Side-chain replacements in a minibinder against a Gp49-like protein

The starting design is a 72-residue minibinder that lays its second and third helices against the phage-derived Gp49-like protein of Dyadobacter. All structures and outcomes described here come from computed predictions, with no affinity measured.

Target sequence: MSKFSIRISDKVGPTRIKLYKLFIQKTCQVDDFEEEISRNCRLDREVDKIYNILEKVCNLKMLPKTMFRLLHLGEFSYQLYEAKSKSLRFYLIKVERTGKIILLGGRKSNQKADLKYLIKLMHDIESEGITNITNL

Starting binder sequence: SLEDRARQNGFSPELAADFADWYSDRLAINEADGDDDDDGAVSPSEMLELFANEFDVDLAETVRVARAALSQ

This is the structural model for those sequences.
């Protein structure tokens, strides 16, 4: 049984493709990050902006690359994406016929470390697979 | 229309409509002045790469159809 699973995000309304978030066993790293920064109202408003971007993306709208762009980190089976606000970066993959899965959120100032971690995370996901990715 | 030309060159009716909408979004983005750390403007190749990824279409086929449809 893979330690990776996905659950639908409740942060966006109905969309043409679905928005999910990654779980590692019982932990959702993006939820934990959002909880950590929720005390700062400026950053919390930036989280709202990120989810507005992701709702538009999941309705198959094109956005400026200052908001949403392809991320070329290596030779992975899944295409990586970056959603951007002034201070926050959220990282996603697209899985064919599943939709977009949010893997991680972080501050822009920590992006180098987050991208290094993201590369390791992607290798683990490809090796172990994601439980319940089919039939979604 | 761009939608009609995309359909005539190989896109399904739904994909052709989506491509026309996608192209219109690009025009609107490139007309807007998005002057932060980098320009938000989207090049033709960036637009096509993103479209192919978002709509699960082969990039080479996307480029072929787009060039044919836009050249008319």
């Amino acid at each position: 049984m893979s330690k990776f699973s996905i659950r639908i995000s409740d942060k966006v309304g109905p969309t043409r493709i679905k928005l999910y978030k990654l779980f590692i066993q019982k932990t959702c790293q993006v939820d934990d990050f959002e909880e950590e920064i929720s005390r700062n109202c400026r950053l919390d408003r930036e989280v709202d902006k990120i989810y507005n971007i992701l709702e538009k993306v999941c309705n198959l709208k094109m956005l400026p690359k200052t908001m949403f762009r392809l991320l070329h980190l290596g030779e992975f089976s899944y295409q990586l994406y970056e959603a951007k606000s002034k201070s926050l970066r959220f990282y996603l993959i697209k899985v064919e016929r599943t939709g977009k899965i949010i893997l991680l959120g972080g501050r822009k100032s920590n992006q180098k470390a987050d991208l290094k971690y993201l590369i390791k995370l992607m290798h683990d996901i490809e090796s172990e697979g994601i439980t319940n990715i089919t039939n979604l | 229309s761009l939608e009609d030309r995309a359909r005539q060159n190989g896109f399904s009716p739904e994909l052709a409509a989506d491509f026309a909408d996608w192209y219109s979004d690009r025009l609107a983005i490139n007309e807007a002045d998005g002057d932060d750390d980098d320009d938000g403007a989207v090049s033709p190749s960036e637009m096509l790469e993103l479209f192919a990824n978002e709509f699960d279409v082969d990039l080479a086929e996307t480029v072929r159809v787009a060039r044919a449809a836009l050249s008319q």

The binder gathers around a target loop running from Leu60 to Lys65. Binder residues Trp22, Arg26, Ile29, Val42 and Met47 surround target Met62, while binder Phe55 rests on target Leu60 and binder Leu50 on target Leu70, in a strand. Salt bridges join the binder's Asp18, Asp25, Glu46, Glu54 and Asp56 to the target's Arg16, Lys61, Lys65, Lys100 and Lys94, respectively.

Each trial is made from, and compared with, the parent sequence, meaning the best design so far. Residues belong to the binder unless marked as the target's.

Trial 1. With glutamate in place of Asp39 and lysine in place of Ala41, predicted binding is improved. Before and after, these loop positions only graze target Lys65, and position 39 also target Thr66. Such faint contacts neither explain the gain nor show which replacement matters. Both enter the parent sequence.

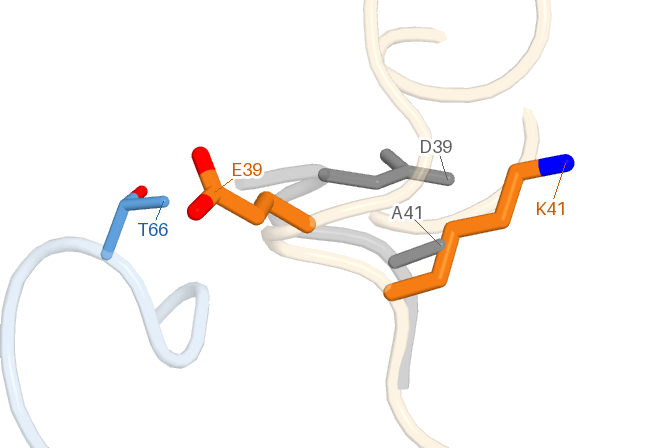
Glutamate in place of Asp39 and lysine in place of Ala41 near target Thr66, with old side chains gray, new ones orange and target residues blue. Here and below, any dashes link polar atoms that lie close in one sampled model; the text follows the consensus of the predictions, so the two can differ.

Trial 2. Serine in place of Asp21 is predicted to strengthen binding and is kept. Neither side chain at this helix 2 position holds a contact with the target, so the effect may be indirect. Neighboring Trp22 gains a hydrogen bond to the backbone of target Leu60, while Glu54 trades its hydrogen bond to target Tyr81 for contact with that leucine.

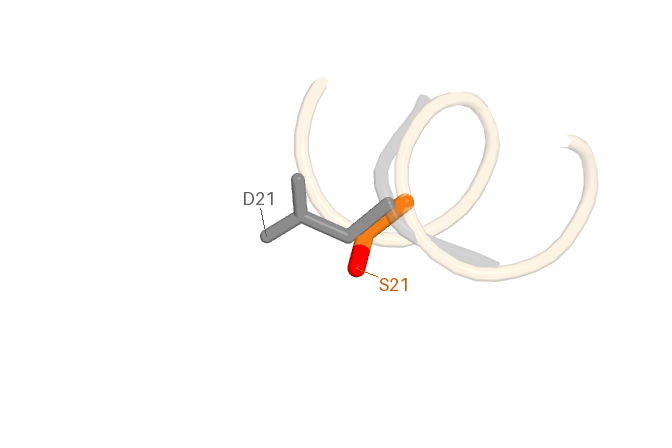
Serine in place of Asp21, with no target residue near enough to draw.

Trial 3. Isoleucine in place of Met47 sharply reduces predicted binding. The methionine reaches from helix 3 to target Met62, whereas the variant cannot be placed reliably on the target. Hydrophobic character alone appears insufficient here, and side-chain shape may matter. The parent sequence stands.

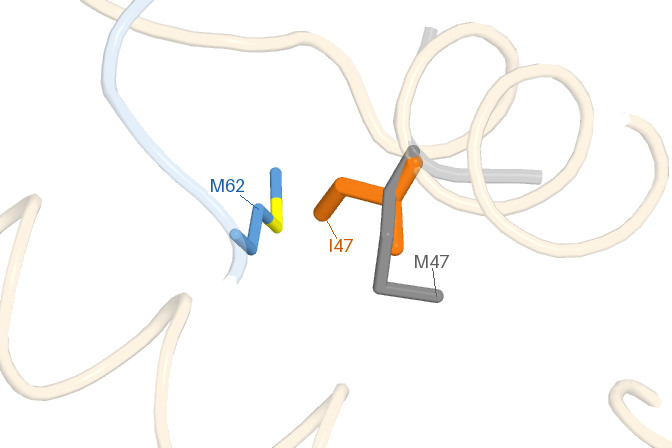
Isoleucine in place of Met47, beside target Met62.

Trial 4. Tryptophan in place of Glu46 is predicted to weaken binding and is dropped. The ring spreads from helix 3 over target Met62, Pro64, Lys65 and Arg69, but gives up the salt bridge to that lysine. Gly40 also loses its backbone hydrogen bond with target Lys65, and Asp25 its salt bridge with target Lys61. Broader packing apparently fails to repay these polar losses.

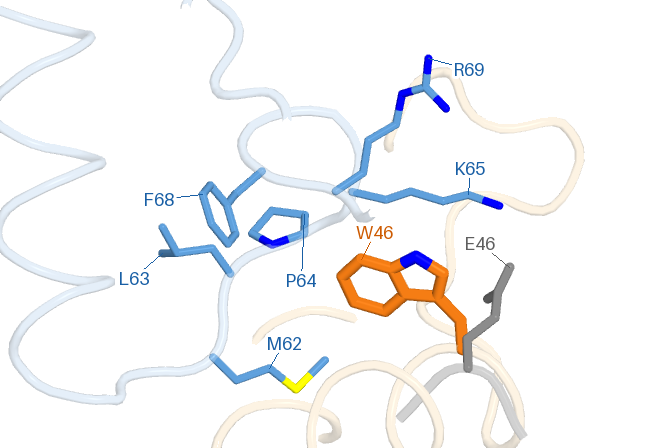
Tryptophan in place of Glu46, with target residues including Met62, Pro64, Lys65 and Arg69.

Trial 5. Alanine in place of Glu54 leaves predicted binding about the same. Trimming this helix 3 side chain removes its packing against target Leu60 and its salt bridge with target Lys100. Those contacts may bring little net benefit, as often happens when charges must shed water to pair. The parent sequence keeps glutamate.

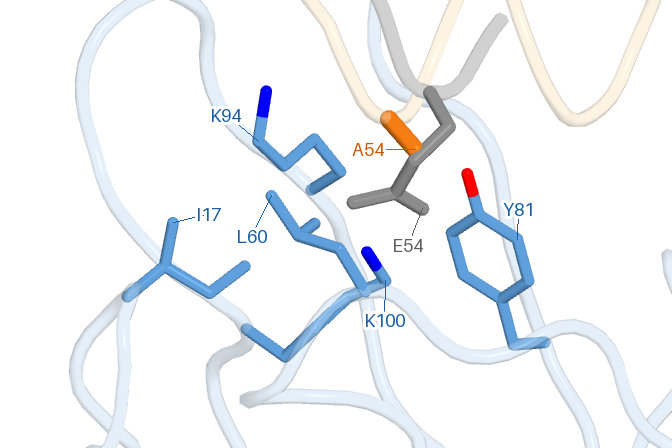
Alanine in place of Glu54, with target Ile17, Leu60, Tyr81, Lys94 and Lys100.

Trial 6. With lysine in place of Arg26 and valine in place of Phe55, predicted binding is greatly reduced. The original residues lie against target Met62 and Leu60, respectively, and no dependable bound arrangement emerges for the variant. Lysine preserves the charge, while valine gives up a large aromatic surface, but either could be responsible. Neither is kept.

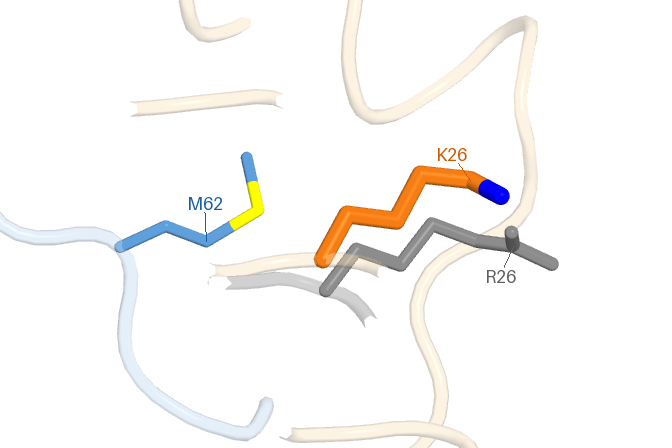
Lysine in place of Arg26, beside target Met62.

Trial 7. Tryptophan in place of both Glu54 and Asp56 is predicted to weaken binding severely. The acids that pair with target Lys100 and Lys94 are gone, and the binder's position becomes uncertain. Two bulky rings may crowd the end of helix 3 and the following loop, or the combined loss of charge may be too costly. Both are discarded.

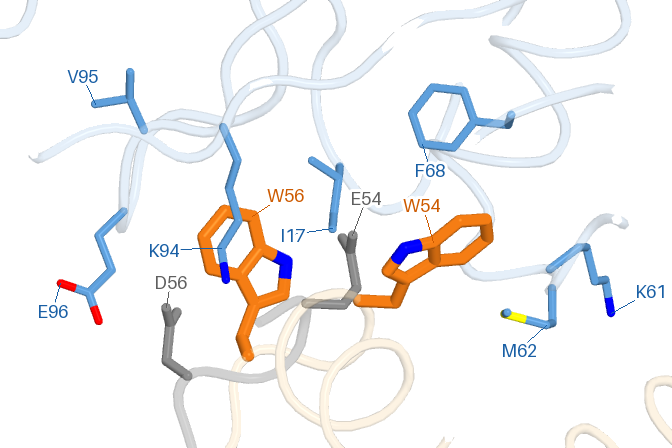
Tryptophan in place of Glu54 and Asp56, with target residues including Lys94, Val95 and Glu96.

Trial 8. Glutamate in place of Arg26 reduces predicted binding by a wide margin, so arginine stays. The new side chain still meets target Met62 from helix 2, but hydrogen bonds disappear between Trp22 and the backbone of target Leu60, and between Glu49 and target His72. Reversing a charge in an already acidic binder may unsettle it, though the contacts hardly explain so large a loss.

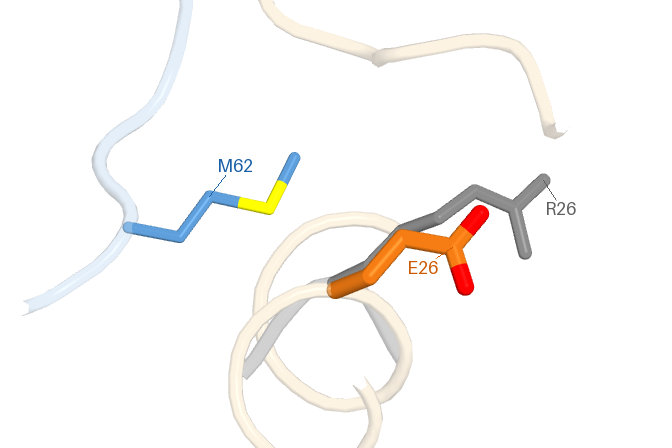
Glutamate in place of Arg26, beside target Met62.

Trial 9. Alanine in place of Asp33 and isoleucine in place of Asn53 together improve predicted binding. Position 33, in helix 2, has no lasting target contact in either form. Position 53, in helix 3, switches from target Gln79 to target Leu70, a plausible hydrophobic match. Glu54 regains its hydrogen bond to target Tyr81, while Glu49 lets go of target Leu70 and His72. The credit cannot be divided, and both replacements join the parent sequence.

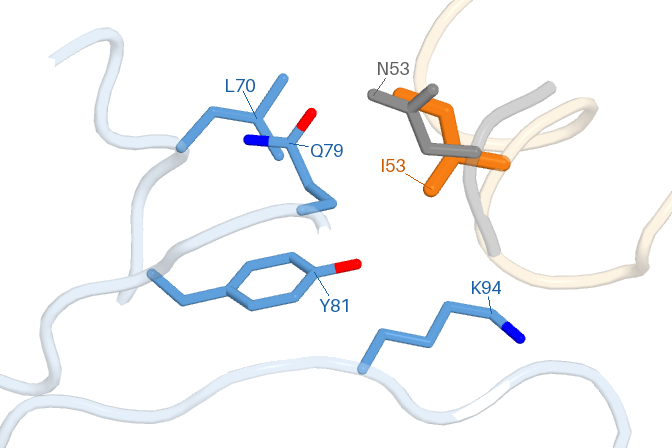
Isoleucine in place of Asn53, with target Leu70, Gln79, Tyr81 and Lys94.

Trial 10. With phenylalanine in place of Glu54 and asparagine in place of Phe55, predicted binding falls steeply. In the parent sequence, Glu54 engages target Tyr81 and Lys100, and Phe55 covers target Leu60. The variant has no convincing placement, which suggests that a ring at 54 cannot simply stand in for one at 55. The pair is set aside.

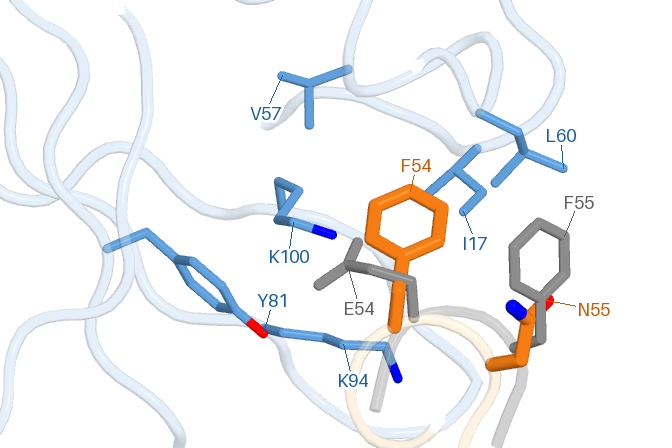
Phenylalanine in place of Glu54 and asparagine in place of Phe55, with target residues including Leu60, Tyr81 and Lys100.

Trial 11. Tyrosine in place of Trp22 and threonine in place of Asp25 leave predicted binding essentially unchanged. Both helix 2 positions still touch target Met62, but the smaller ring loses target Leu60 and Lys61, and threonine makes neither the salt bridge to target Lys61 nor the hydrogen bond to the backbone of target Met62. Leu50 takes over from Val42 against that methionine, whose continued coverage may explain the tolerance. The parent sequence is retained.

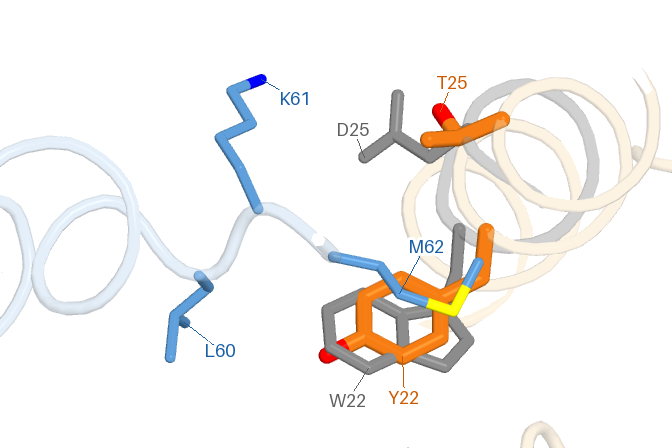
Tyrosine in place of Trp22 and threonine in place of Asp25, with target Leu60, Lys61 and Met62.

Trial 12. Tryptophan in place of Asp18 and aspartate in place of Phe55 are predicted to weaken binding greatly. One removes the helix 2 partner of target Arg16, and the other puts a charge where a ring meets target Leu60. Either could be harmful, and the modelled complex is too uncertain to tell them apart. Neither goes forward.

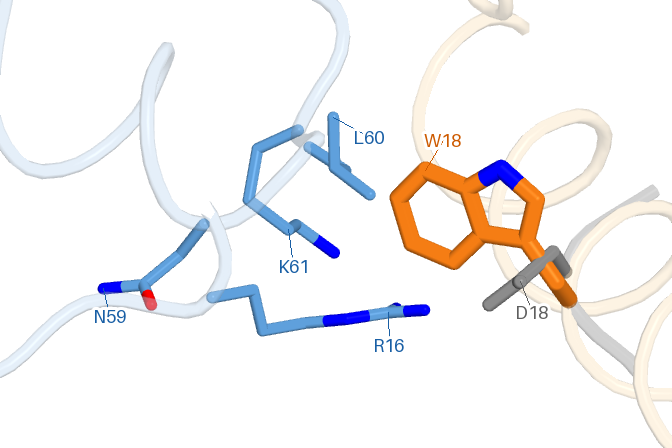
Tryptophan in place of Asp18, with the variant overlaid on the earlier design's pose, near target Arg16, Asn59, Leu60 and Lys61.

Trial 13. With valine in place of Met47 and arginine in place of Leu50, predicted binding holds roughly level. Valine maintains contact with target Met62. Arginine still lies against target Leu70, reaches target Met62 and donates a hydrogen bond to the backbone of target Leu63, while Glu39 and Gly40 lose contacts with target Thr66 and Lys65. Given trial 3, arginine may be compensating for a shorter residue at 47, but valine is not tested alone. The parent sequence stays.

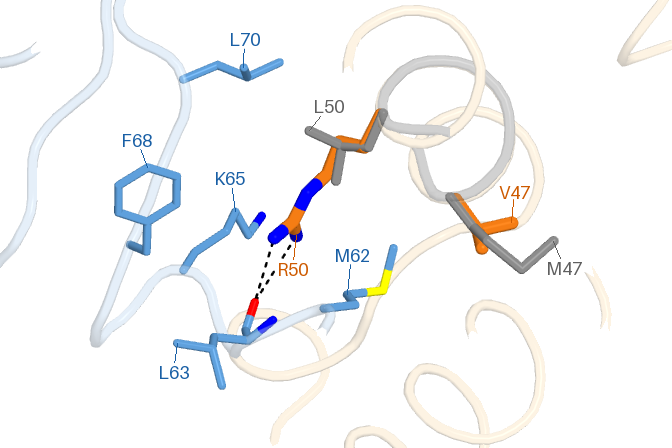
Valine in place of Met47 and arginine in place of Leu50, with target residues including Met62, Leu63 and Leu70.

Trial 14. Proline in place of Asp18 strongly reduces predicted binding and is not adopted. The salt bridge with target Arg16 vanishes, and Trp22 no longer rests on target Lys61. Proline also lacks the backbone hydrogen donor that helices rely on, so the cost may combine a lost charge pair with distortion of helix 2.

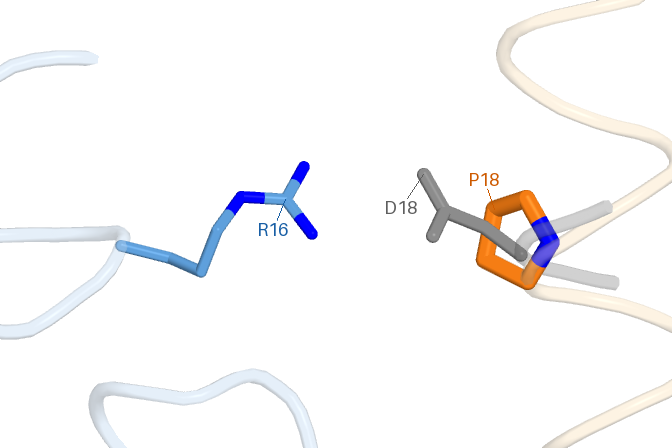
Proline in place of Asp18, beside target Arg16.

Trial 15. Valine in place of Ile29 and lysine in place of Glu54 give much weaker predicted binding, with no trustworthy bound structure. Valine shortens a side chain that spans target Met62, Leu63 and Pro64, while lysine brings a positive charge toward target Lys100. Poorer packing and repulsion are both plausible causes. The pair is dropped.

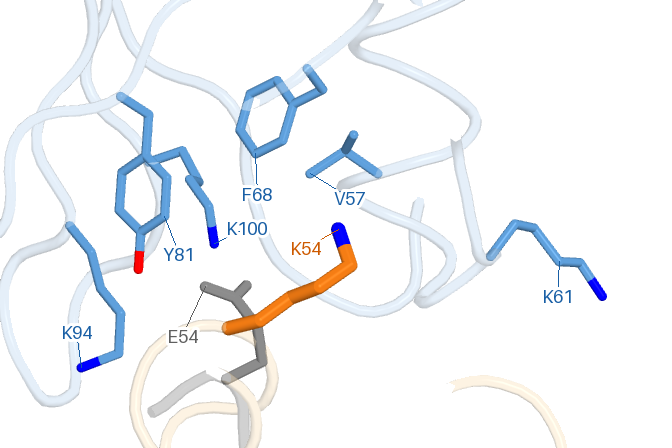
Lysine in place of Glu54, with target residues including Tyr81, Lys94 and Lys100.

Trial 16. Histidine in place of Glu46 and isoleucine in place of Phe55 are predicted to weaken binding drastically. The variant lacks both the acid that pairs with target Lys65 and the ring that meets target Leu60, and its placement is unresolved. Both losses may contribute, and the parent sequence keeps its residues.

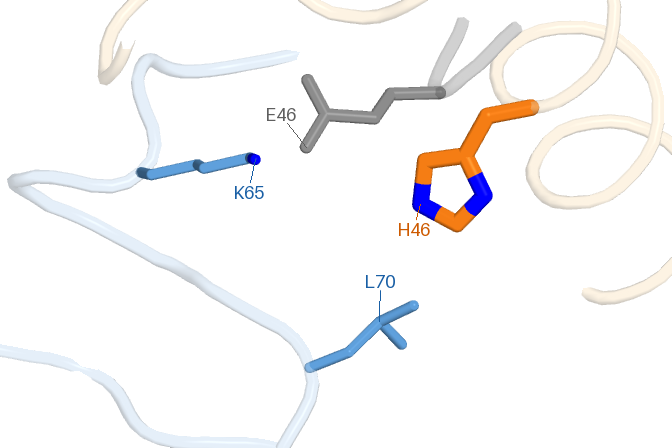
Histidine in place of Glu46, with target Lys65 and Leu70.

Trial 17. With aspartate in place of Glu54, predicted binding is reduced. The shorter acid preserves the hydrogen bond to target Tyr81 and the salt bridge to target Lys100, but stops packing against the tyrosine. Since alanine is tolerated in an earlier parent sequence, the cost may lie in making these polar contacts with less reach. Glutamate stays.

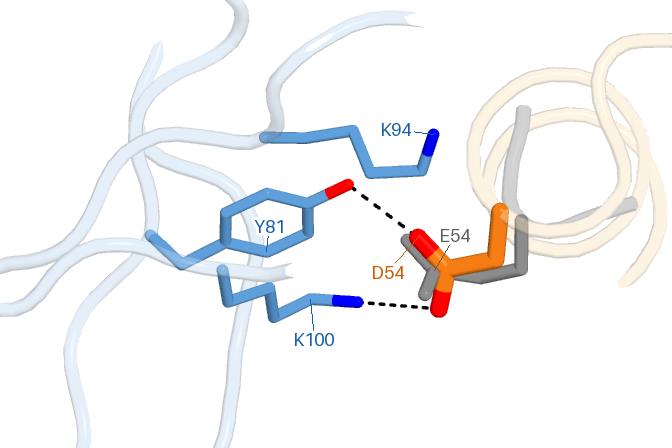
Aspartate in place of Glu54, with target Tyr81, Lys94 and Lys100.

The best design overall is the one from trial 9: SLEDRARQNGFSPELAADFASWYSDRLAINEAAGDDDDEGKVSPSEMLELFAIEFDVDLAETVRVARAALSQ

It differs from the start by Ser21, Ala33, Glu39, Lys41 and Ile53. Its predicted binding is far stronger, and its interface is modelled with confidence.

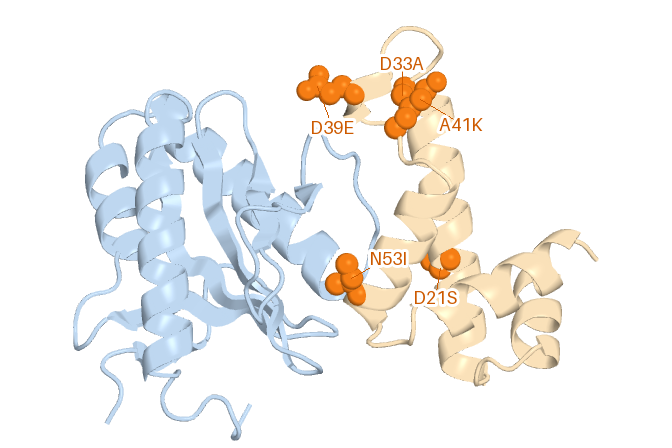
The whole final complex, with the target pale blue, the binder pale orange and side chains that differ from the start as orange spheres.

Against this target, the predictions favor a binder that encloses target Met62 and covers the nearby leucines. Trp22, Arg26, Ile29, Val42 and Met47 form the enclosure, Leu50 and Ile53 offer hydrophobic surface to target Leu70, and Phe55 meets target Leu60. The ring at 55 looks worth keeping, since every variant without it fares far worse, although each carries a second replacement. Tyr22 with Thr25, and Val47 with Arg50, are tolerated as pairs.

Around this core, the predictions favor acids facing the target's basic residues, especially Asp18 at target Arg16 and Glu46 at target Lys65. Glu14 and Asp56 add further salt bridges, while position 54 accepts glutamate or alanine. Negative charge is not needed everywhere, as neutral residues serve at 21 and 33, which lack steady target contacts. The single replacements to avoid are proline at 18, glutamate at 26 and isoleucine at 47, and, less severely, tryptophan at 46 and aspartate at 54.